# Designing a minibinder against a fungal HMG box protein

A methionine sits just after a glutamate and a proline, at the start of a helix in an HMG box domain-containing protein from Rhizophagus irregularis. That protein, or possibly one domain of it, was the target of a 93-residue minibinder that laid its third helix across the methionine. All structures and outcomes described here were computed by a model, and none was measured in an experiment.

Target sequence: MSDDITERVNEDNDTQVEKIISEINIHELFHVGNVKKVIESKNRNPSEEIGSWKLFNKVFKDVCPNYDNIEPMIISRVKTKIWESASANQKSIYATYSQNHNEEIRKIFPGVCPSA

Starting binder sequence: DAAAYIIKELKKNGINYSVDNTLEKARIVADLVKSGKISLTDRDLINIMYVLIGNLPKDELKEVAKAFGVDSDGLSMEKMKKKIAVAFARQVN

This is the structural model for those sequences.
Amino acid sequence: MSDDITERVNEDNDTQVEKIISEINIHELFHVGNVKKVIESKNRNPSEEIGSWKLFNKVFKDVCPNYDNIEPMIISRVKTKIWESASANQKSIYATYSQNHNEEIRKIFPGVCPSA
Amino acid sequence: DAAAYIIKELKKNGINYSVDNTLEKARIVADLVKSGKISLTDRDLINIMYVLIGNLPKDELKEVAKAFGVDSDGLSMEKMKKKIAVAFARQVN
Repeated sequence: MSDDITERVNEDNDTQVEKIISEINIHELFHVGNVKKVIESKNRNPSEEIGSWKLFNKVFKDVCPNYDNIEPMIISRVKTKIWESASANQKSIYATYSQNHNEEIRKIFPGVCPSA
Repeated sequence: DAAAYIIKELKKNGINYSVDNTLEKARIVADLVKSGKISLTDRDLINIMYVLIGNLPKDELKEVAKAFGVDSDGLSMEKMKKKIAVAFARQVN
């Protein structure tokens, strides 16, 4: 009987997670146009590299209805469940666009983001 | 509602949390609760930690796990996040 908090988190979340997944347009999450839109967004620093997971998280925020009204732990479970169910081709959209963007940054701004 | 305000403020940094930034913000929240300046439930603390760690890649998440005394070996990212968030809530409350 080691973790009462963990037990309550598991029980409360399952129904809500499935409800929110049913409200998300999976096709829009893995649509190249939406991924490009985030990369080109004026709300991010265009000189900054971006990894594929962070790119997915930004697109998810744009696609998920009522994102700001959903508990962060529920959002985390939803994102994880969707990503784990995604095909290799769907995941590769994020890897490819991330890699292509980061390569363009390295050509234009060699040494722009040195680690300190 | 203190929890809603804190979560809203932390979300302004969005996806750009680092390990050091996560640990700094967690300490600030813990100090506010322990000093009695705010009152947060376990669920509130769990959700706050999910904002701080939710977008960290796995290698950074393992660093945060170590800071909270969570053994990350063999754990999925989601299990790691849950254990970190629960550990935070227990250390604060």

In the starting complex, the binder's helix 3 met the target's Glu71, Pro72 and Met73, while helix 5 reached from the target's Ser76 and Thr80 to its N-terminus. Each variant made one substitution in the current lead, which was initially the starting design.

## The arginines and their acidic partners

Changing the binder's arginine 43 to tyrosine was predicted to weaken binding. From helix 3, the arginine had formed salt bridges with the target's Asp12 and Glu71 and rested against Met73. With tyrosine, the model could not place the binder reliably. A bulky, neutral ring may have been a poor match for those acidic neighbours.

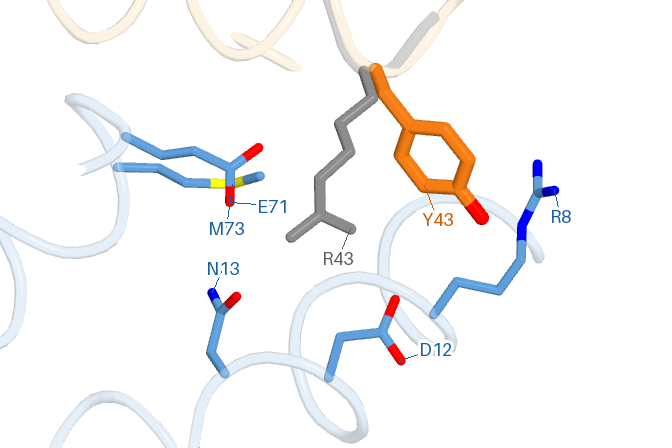
Arginine 43 (gray) to tyrosine (orange), overlaid on the earlier pose, with target residues including Asp12, Glu71 and Met73 in blue. The close-ups each come from a single predicted structure, whose polar contacts are dashed; the text counts only contacts that most of the models share.

Arginine 90 to tyrosine, in helix 5, also gave weaker predicted binding. Arg90 had paired with the target's Asp3 and hydrogen-bonded to the backbone of Ser2. The variant had no dependable pose, but losing a positive charge beside the acidic N-terminal stretch was a plausible cause.

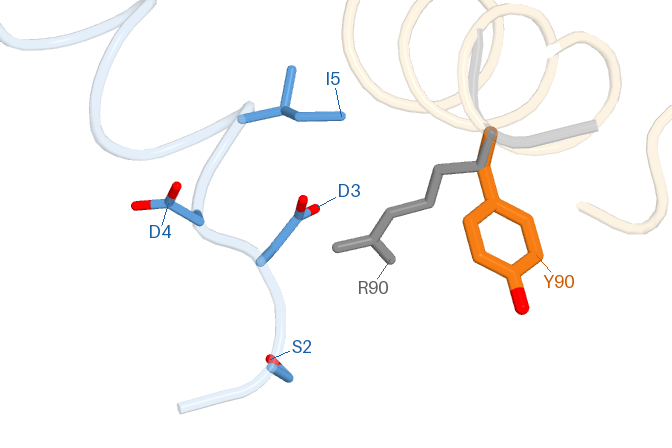
Arginine 90 to tyrosine, overlaid on the earlier pose beside the target's Ser2, Asp3, Asp4 and Ile5.

## Helix 3 against Met73

Isoleucine 46 to tryptophan made the design less likely to bind, by the model. Ile46 had lain against the target's Met73, a natural pairing of nonpolar side chains. Tryptophan is hydrophobic too, but may have been too large for the space, and the binder's position became uncertain.

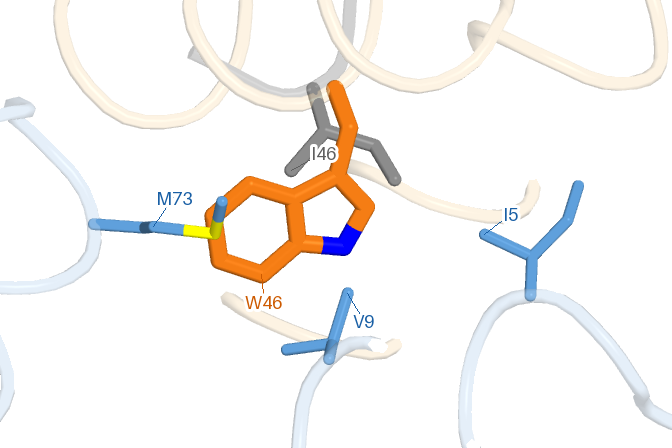
Isoleucine 46 to tryptophan, superimposed on the earlier pose near the target's Ile5, Val9 and Met73.

With isoleucine 46 to tyrosine, predicted binding was again weaker. No trustworthy complex emerged to show what became of the contact with the target's Met73. Together, the two aromatic variants suggested that a compact aliphatic side chain fitted better here.

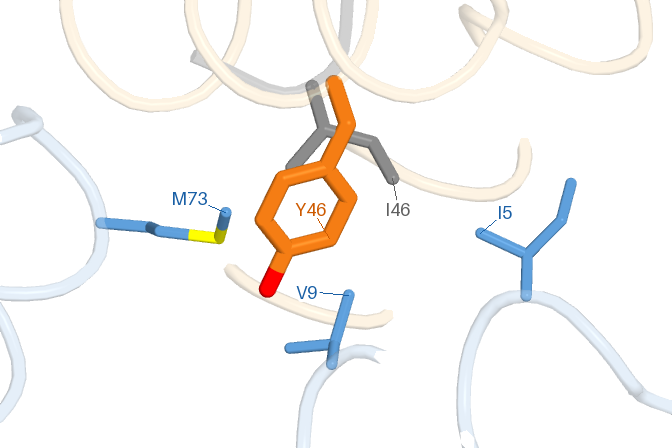
Isoleucine 46 to tyrosine, superimposed on the earlier pose near the target's Ile5, Val9 and Met73.

Next door, asparagine 47 to glutamine was predicted to weaken binding. Asn47 had nestled against the target's Glu71, Pro72 and Met73, hydrogen-bonding to Glu71 and to the Met73 backbone. Glutamine carries the same amide one carbon farther out, which might have spoiled that geometry, although the variant's pose was too uncertain to tell.

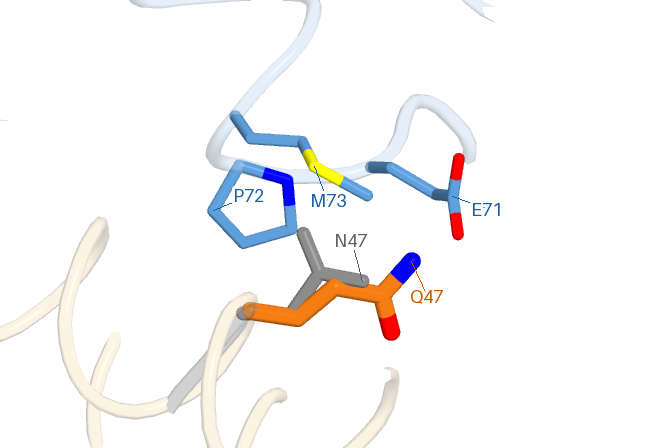
Asparagine 47 to glutamine, laid over the earlier pose with the target's Glu71, Pro72 and Met73.

Tyrosine 50 to leucine also left predicted binding weaker. The tyrosine had covered the target's Pro72, Met73 and Ser76, and with leucine the model found no convincing arrangement. Aromatic rings often stack well on proline, so a flat face may have mattered beyond simple hydrophobicity. The starting design remained the current lead.

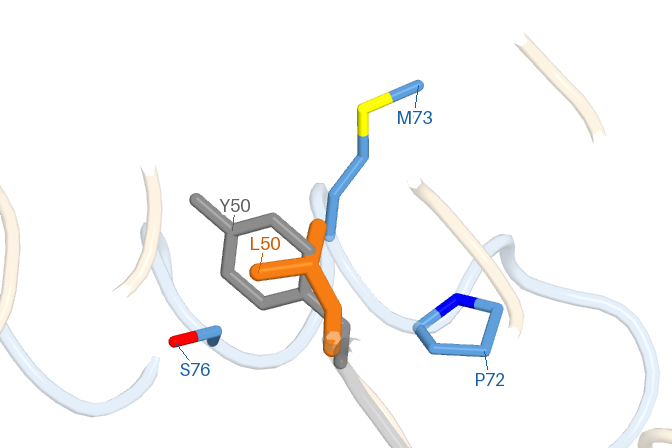
Tyrosine 50 to leucine, laid over the earlier pose with the target's Pro72, Met73 and Ser76.

## The loops and helix 5, around Trp53 and Thr80

Proline 57 to aspartate, in the loop after helix 3, was predicted to strengthen binding greatly. The proline had made no consistent contact, and the aspartate only grazed the target's Trp53. Elsewhere, the binder's Glu60 gained a salt bridge with the target's Lys54, and the binder's Glu78 settled against the target's Thr80. Proline restricts the backbone, so removing it may have let the loop and adjoining helix sit differently. This variant became the current lead.

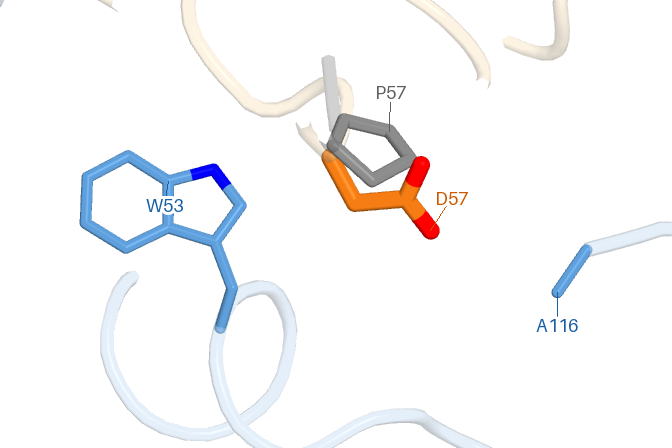
Proline 57 to aspartate, with the target's Trp53 and Ala116.

Changing the binder's lysine 81 to glutamine, in helix 5, made predicted binding much stronger again. In the current lead, the lysine had hydrogen-bonded to the target's Ser76 and Thr80, whereas glutamine only brushed those residues and Trp53. The backbone of the binder's Gly54 gained a hydrogen bond to the target's Lys79, while Glu78 no longer rested on the target's Thr80.

Those contacts did not readily explain so large a gain. One possibility was that a neutral side chain sat more comfortably against a target helix bearing the positive Arg77 and Lys79. The design carrying both Asp57 and Gln81 became the current lead.

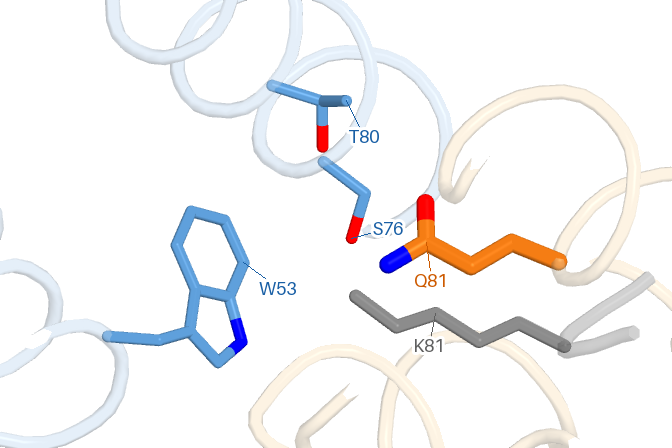
Lysine 81 to glutamine, with the target's Trp53, Ser76 and Thr80.

Isoleucine 15 to valine, in the loop after helix 1, left predicted binding about the same. Both side chains leaned on the target's Lys58, so isoleucine's extra carbon appeared to add little. The current lead kept Ile15.

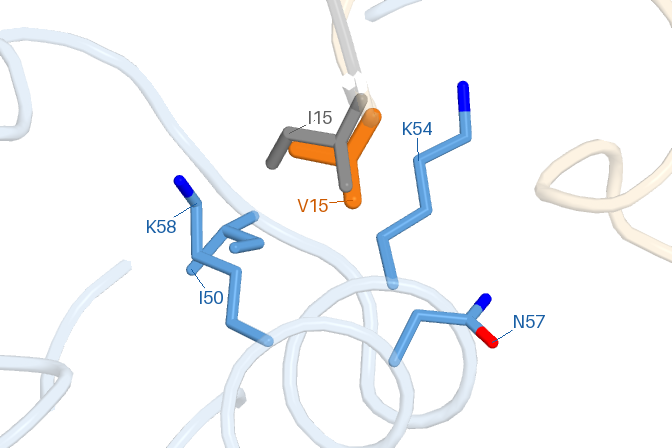
Isoleucine 15 to valine, near the target's Ile50, Lys54, Asn57 and Lys58.

Glutamate 78 to glutamine, in helix 5, made no appreciable difference to predicted binding. The glutamate had sat near the target's Glu84, which is also negative. Glutamine removed that pairing, lay against the target's Arg77 and Thr80, and hydrogen-bonded to Thr80. The binder's Asn55 also gained a hydrogen bond to the target's Asn57, and the binder's Met77 reached Thr80. The tidier chemistry brought no modelled advantage and was not carried forward.

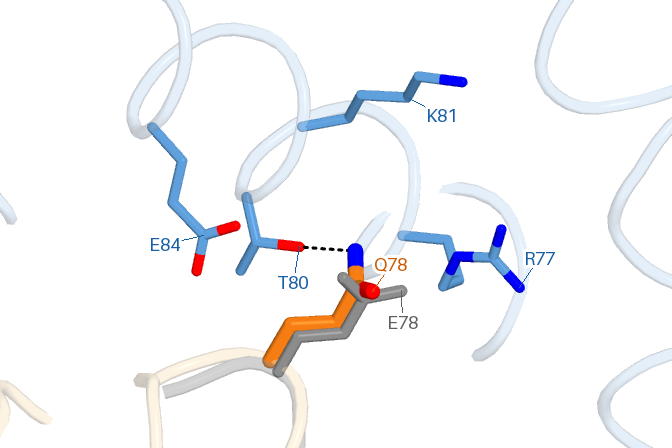
Glutamate 78 to glutamine, facing the target's Arg77, Thr80, Lys81 and Glu84.

With aspartate 57 to tyrosine, the design was about as likely to bind, by the model. Aspartate had only skimmed the target's Trp53 and Lys54, while tyrosine rested against Trp53. The binder's Ile15 backbone and Asn55 gained hydrogen bonds to the target's Lys54 and Asn57, respectively, but Glu60 lost its salt bridge. That such different residues performed alike hinted that the earlier gain came more from removing proline than from adding charge. Asp57 stayed.

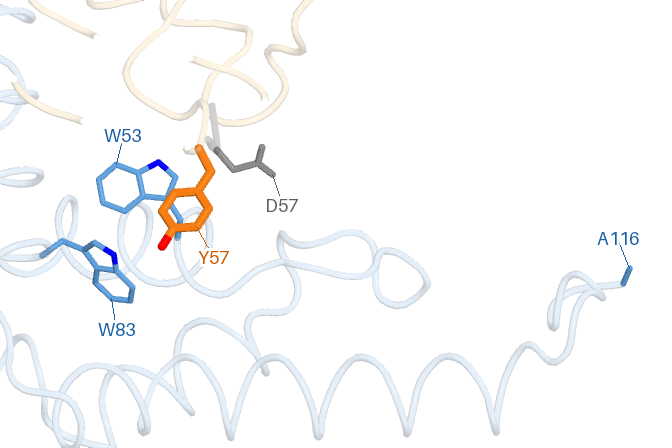
Aspartate 57 to tyrosine, with the target's Trp53, Trp83 and Ala116.

## Along the target helix from Pro72

Asparagine 47 to lysine was predicted to weaken binding sharply. Lysine formed a salt bridge with the target's Glu71 but gave up asparagine's close fit against Pro72 and Met73, including the backbone hydrogen bond. The binder's Ile46, Tyr50 and Gly54 also lost their respective contacts with the target's Met73, Pro72 and Lys79. New contacts elsewhere, including a salt bridge from the binder's Glu78 to the target's Lys81, evidently did not compensate.

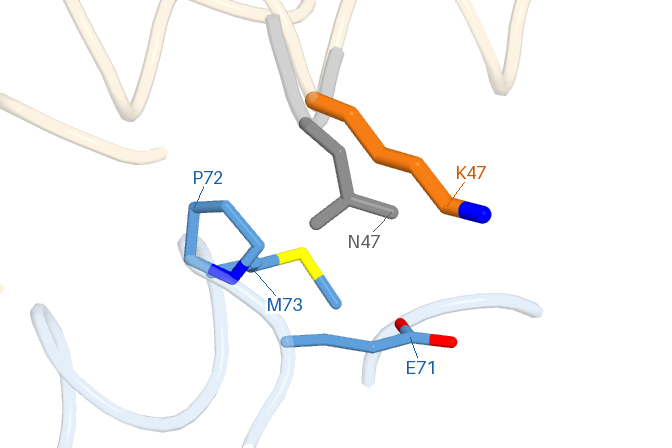
Asparagine 47 to lysine, beside the target's Glu71, Pro72 and Met73.

Predicted binding was also much weaker for asparagine 47 to leucine. Leucine is close to asparagine in size, but its side chain cannot hydrogen-bond, and it touched only the target's Glu71. The binder's Ile46 and Gly54 again lost their partners. Backbone NH groups at the start of a helix often need an acceptor, which may be why a short amide suited this spot.

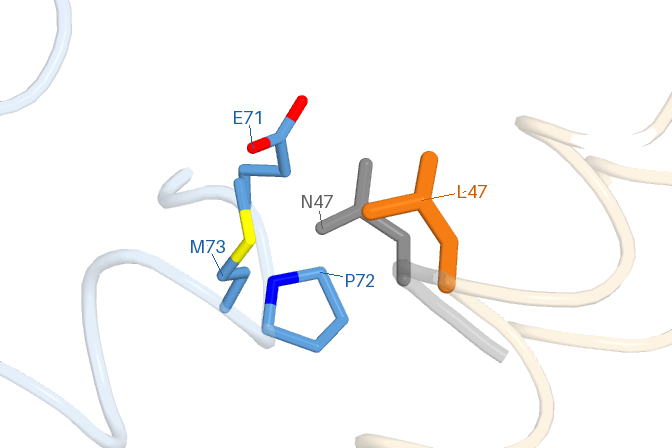
Asparagine 47 to leucine, beside the target's Glu71, Pro72 and Met73.

Isoleucine 46 to serine made the design less likely to bind, by the model. The small polar side chain lost the contact with the target's Met73 and found no lasting replacement, although the binder's Ile7 now met the target's Pro72. Taken with the aromatic substitutions, this pointed to a preference for a medium-sized hydrophobic residue.

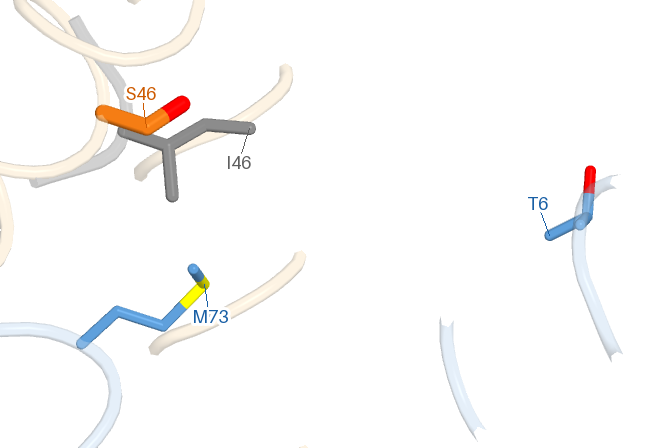
Isoleucine 46 to serine, with the target's Thr6 and Met73.

For tyrosine 50 to lysine, predicted binding was far weaker. The ring that had spanned the target's Pro72, Met73 and Ser76 gave way to a flexible, charged chain, and the model could no longer settle on a complex. Like leucine, lysine lacked the broad face that this largely nonpolar patch seemed to favor.

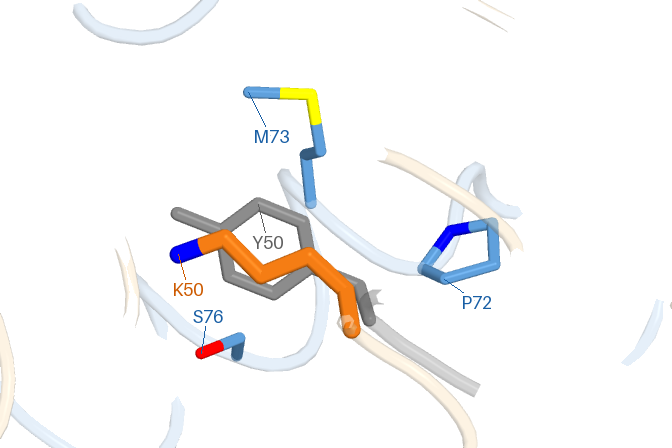
Tyrosine 50 to lysine, with the target's Pro72, Met73 and Ser76.

Changing the binder's methionine 77 to arginine, in helix 5, was predicted to weaken binding. Both residues lay against the target's Trp53, but the binder's Leu56 lost its backbone hydrogen bond to that tryptophan, and Ile46 parted from the target's Met73. Meanwhile, helix 1 gained contacts with the target's Lys61, Tyr67 and Pro72. Accommodating the larger, charged residue may have shifted the whole binder.

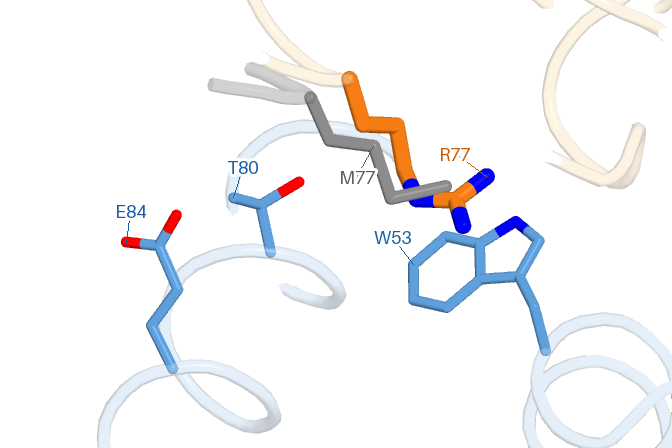
Methionine 77 to arginine, near the target's Trp53, Thr80 and Glu84.

Asparagine 47 to tryptophan made the design much less likely to bind, by the model. There was no reliable pose to inspect, but a large indole probably could not reproduce asparagine's snug hydrogen bonding with the target's Glu71 and Met73 backbone. The current lead was unchanged.

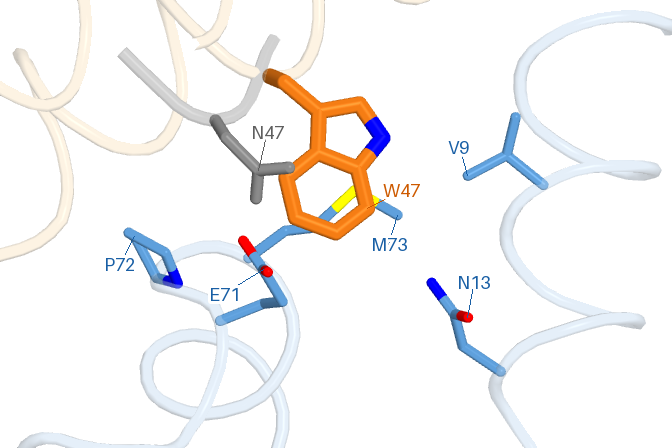
Asparagine 47 to tryptophan, among the target's Val9, Asn13, Glu71, Pro72 and Met73.

## Beside the target's N-terminal helix

Valine 86 to serine, in helix 5, left predicted binding essentially unchanged. Serine kept valine's contact with the target's Thr6 and added a hydrogen bond to it through its own backbone. The binder's Arg43 also reached the target's Val9, and Glu78 paired with the target's Lys81. The position seemed to tolerate either small side chain, and Val86 was retained.

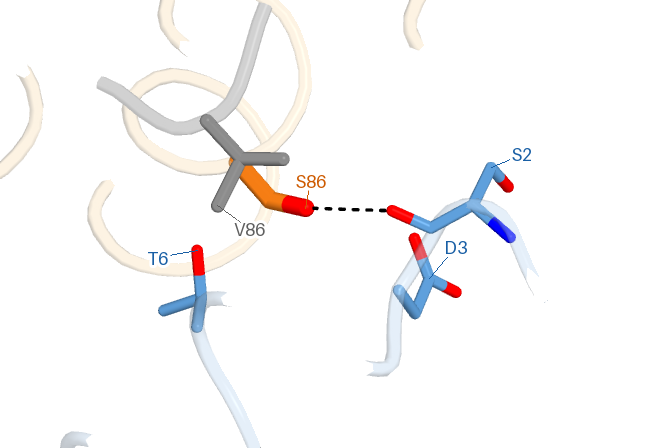
Valine 86 to serine, with the target's Ser2, Asp3 and Thr6.

Arginine 43 to histidine was predicted neither to strengthen nor to weaken binding noticeably. In the current lead, arginine had a salt bridge with the target's Glu71, a hydrogen bond to Asn13 and contact with Met73. Histidine made only a hydrogen bond to Glu71, and the binder's Ile46 lost touch with Met73. New links from the binder's Asn55 and Glu78 to the target's Asn57 and Lys81, respectively, may have offset this.

A salt bridge here therefore appeared dispensable. Tyrosine's earlier setback may have reflected its shape, or the fact that it was tested in the starting design. Arg43 was kept.

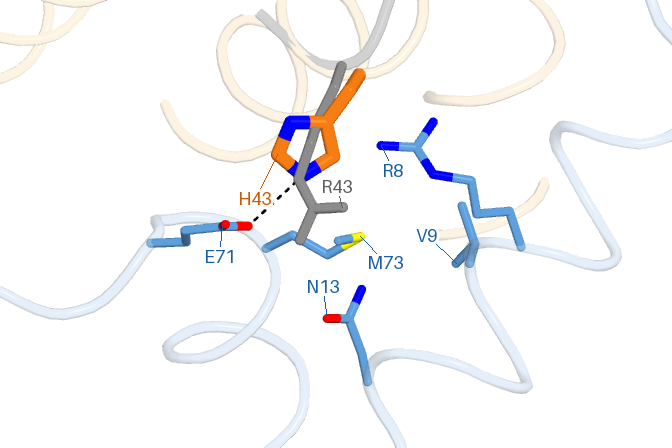
Arginine 43 to histidine, near the target's Asn13, Glu71 and Met73.

## The interface as a whole

The best design overall carried two substitutions, proline 57 to aspartate and lysine 81 to glutamine, and its predicted binding was far stronger than that of the starting design. The model was confident in its interface, although neither new side chain was a main contact.

Final binder sequence: DAAAYIIKELKKNGINYSVDNTLEKARIVADLVKSGKISLTDRDLINIMYVLIGNLDKDELKEVAKAFGVDSDGLSMEKMQKKIAVAFARQVN

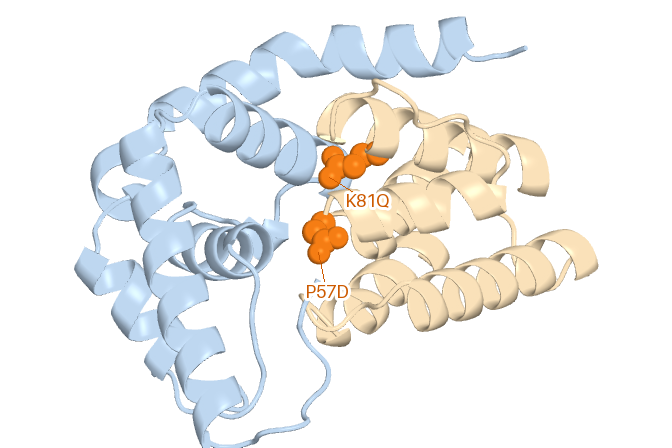
The final complex, with the target in pale blue, the binder in pale orange and the side chains that differ from the start as orange spheres.

The predictions favored a binder whose helix 3 closely matched the target's Glu71, Pro72 and Met73. That meant a medium-sized hydrophobic residue at binder position 46, asparagine's short amide at 47 and an aromatic ring at 50. Around this core, they favored arginine at 90 beside the target's Asp3, methionine at 77 against the target's Trp53, and arginine or histidine at 43 to engage the target's Glu71.

The large modelled gains came from replacing proline at binder position 57 and putting neutral glutamine at 81, while positions 15, 78 and 86 tolerated the modest changes tried. The predictions argued against aromatic bulk or serine at 46, every tested replacement for Asn47, leucine or lysine at 50, tyrosine at 43 or 90, and a positive side chain at 77 or 81.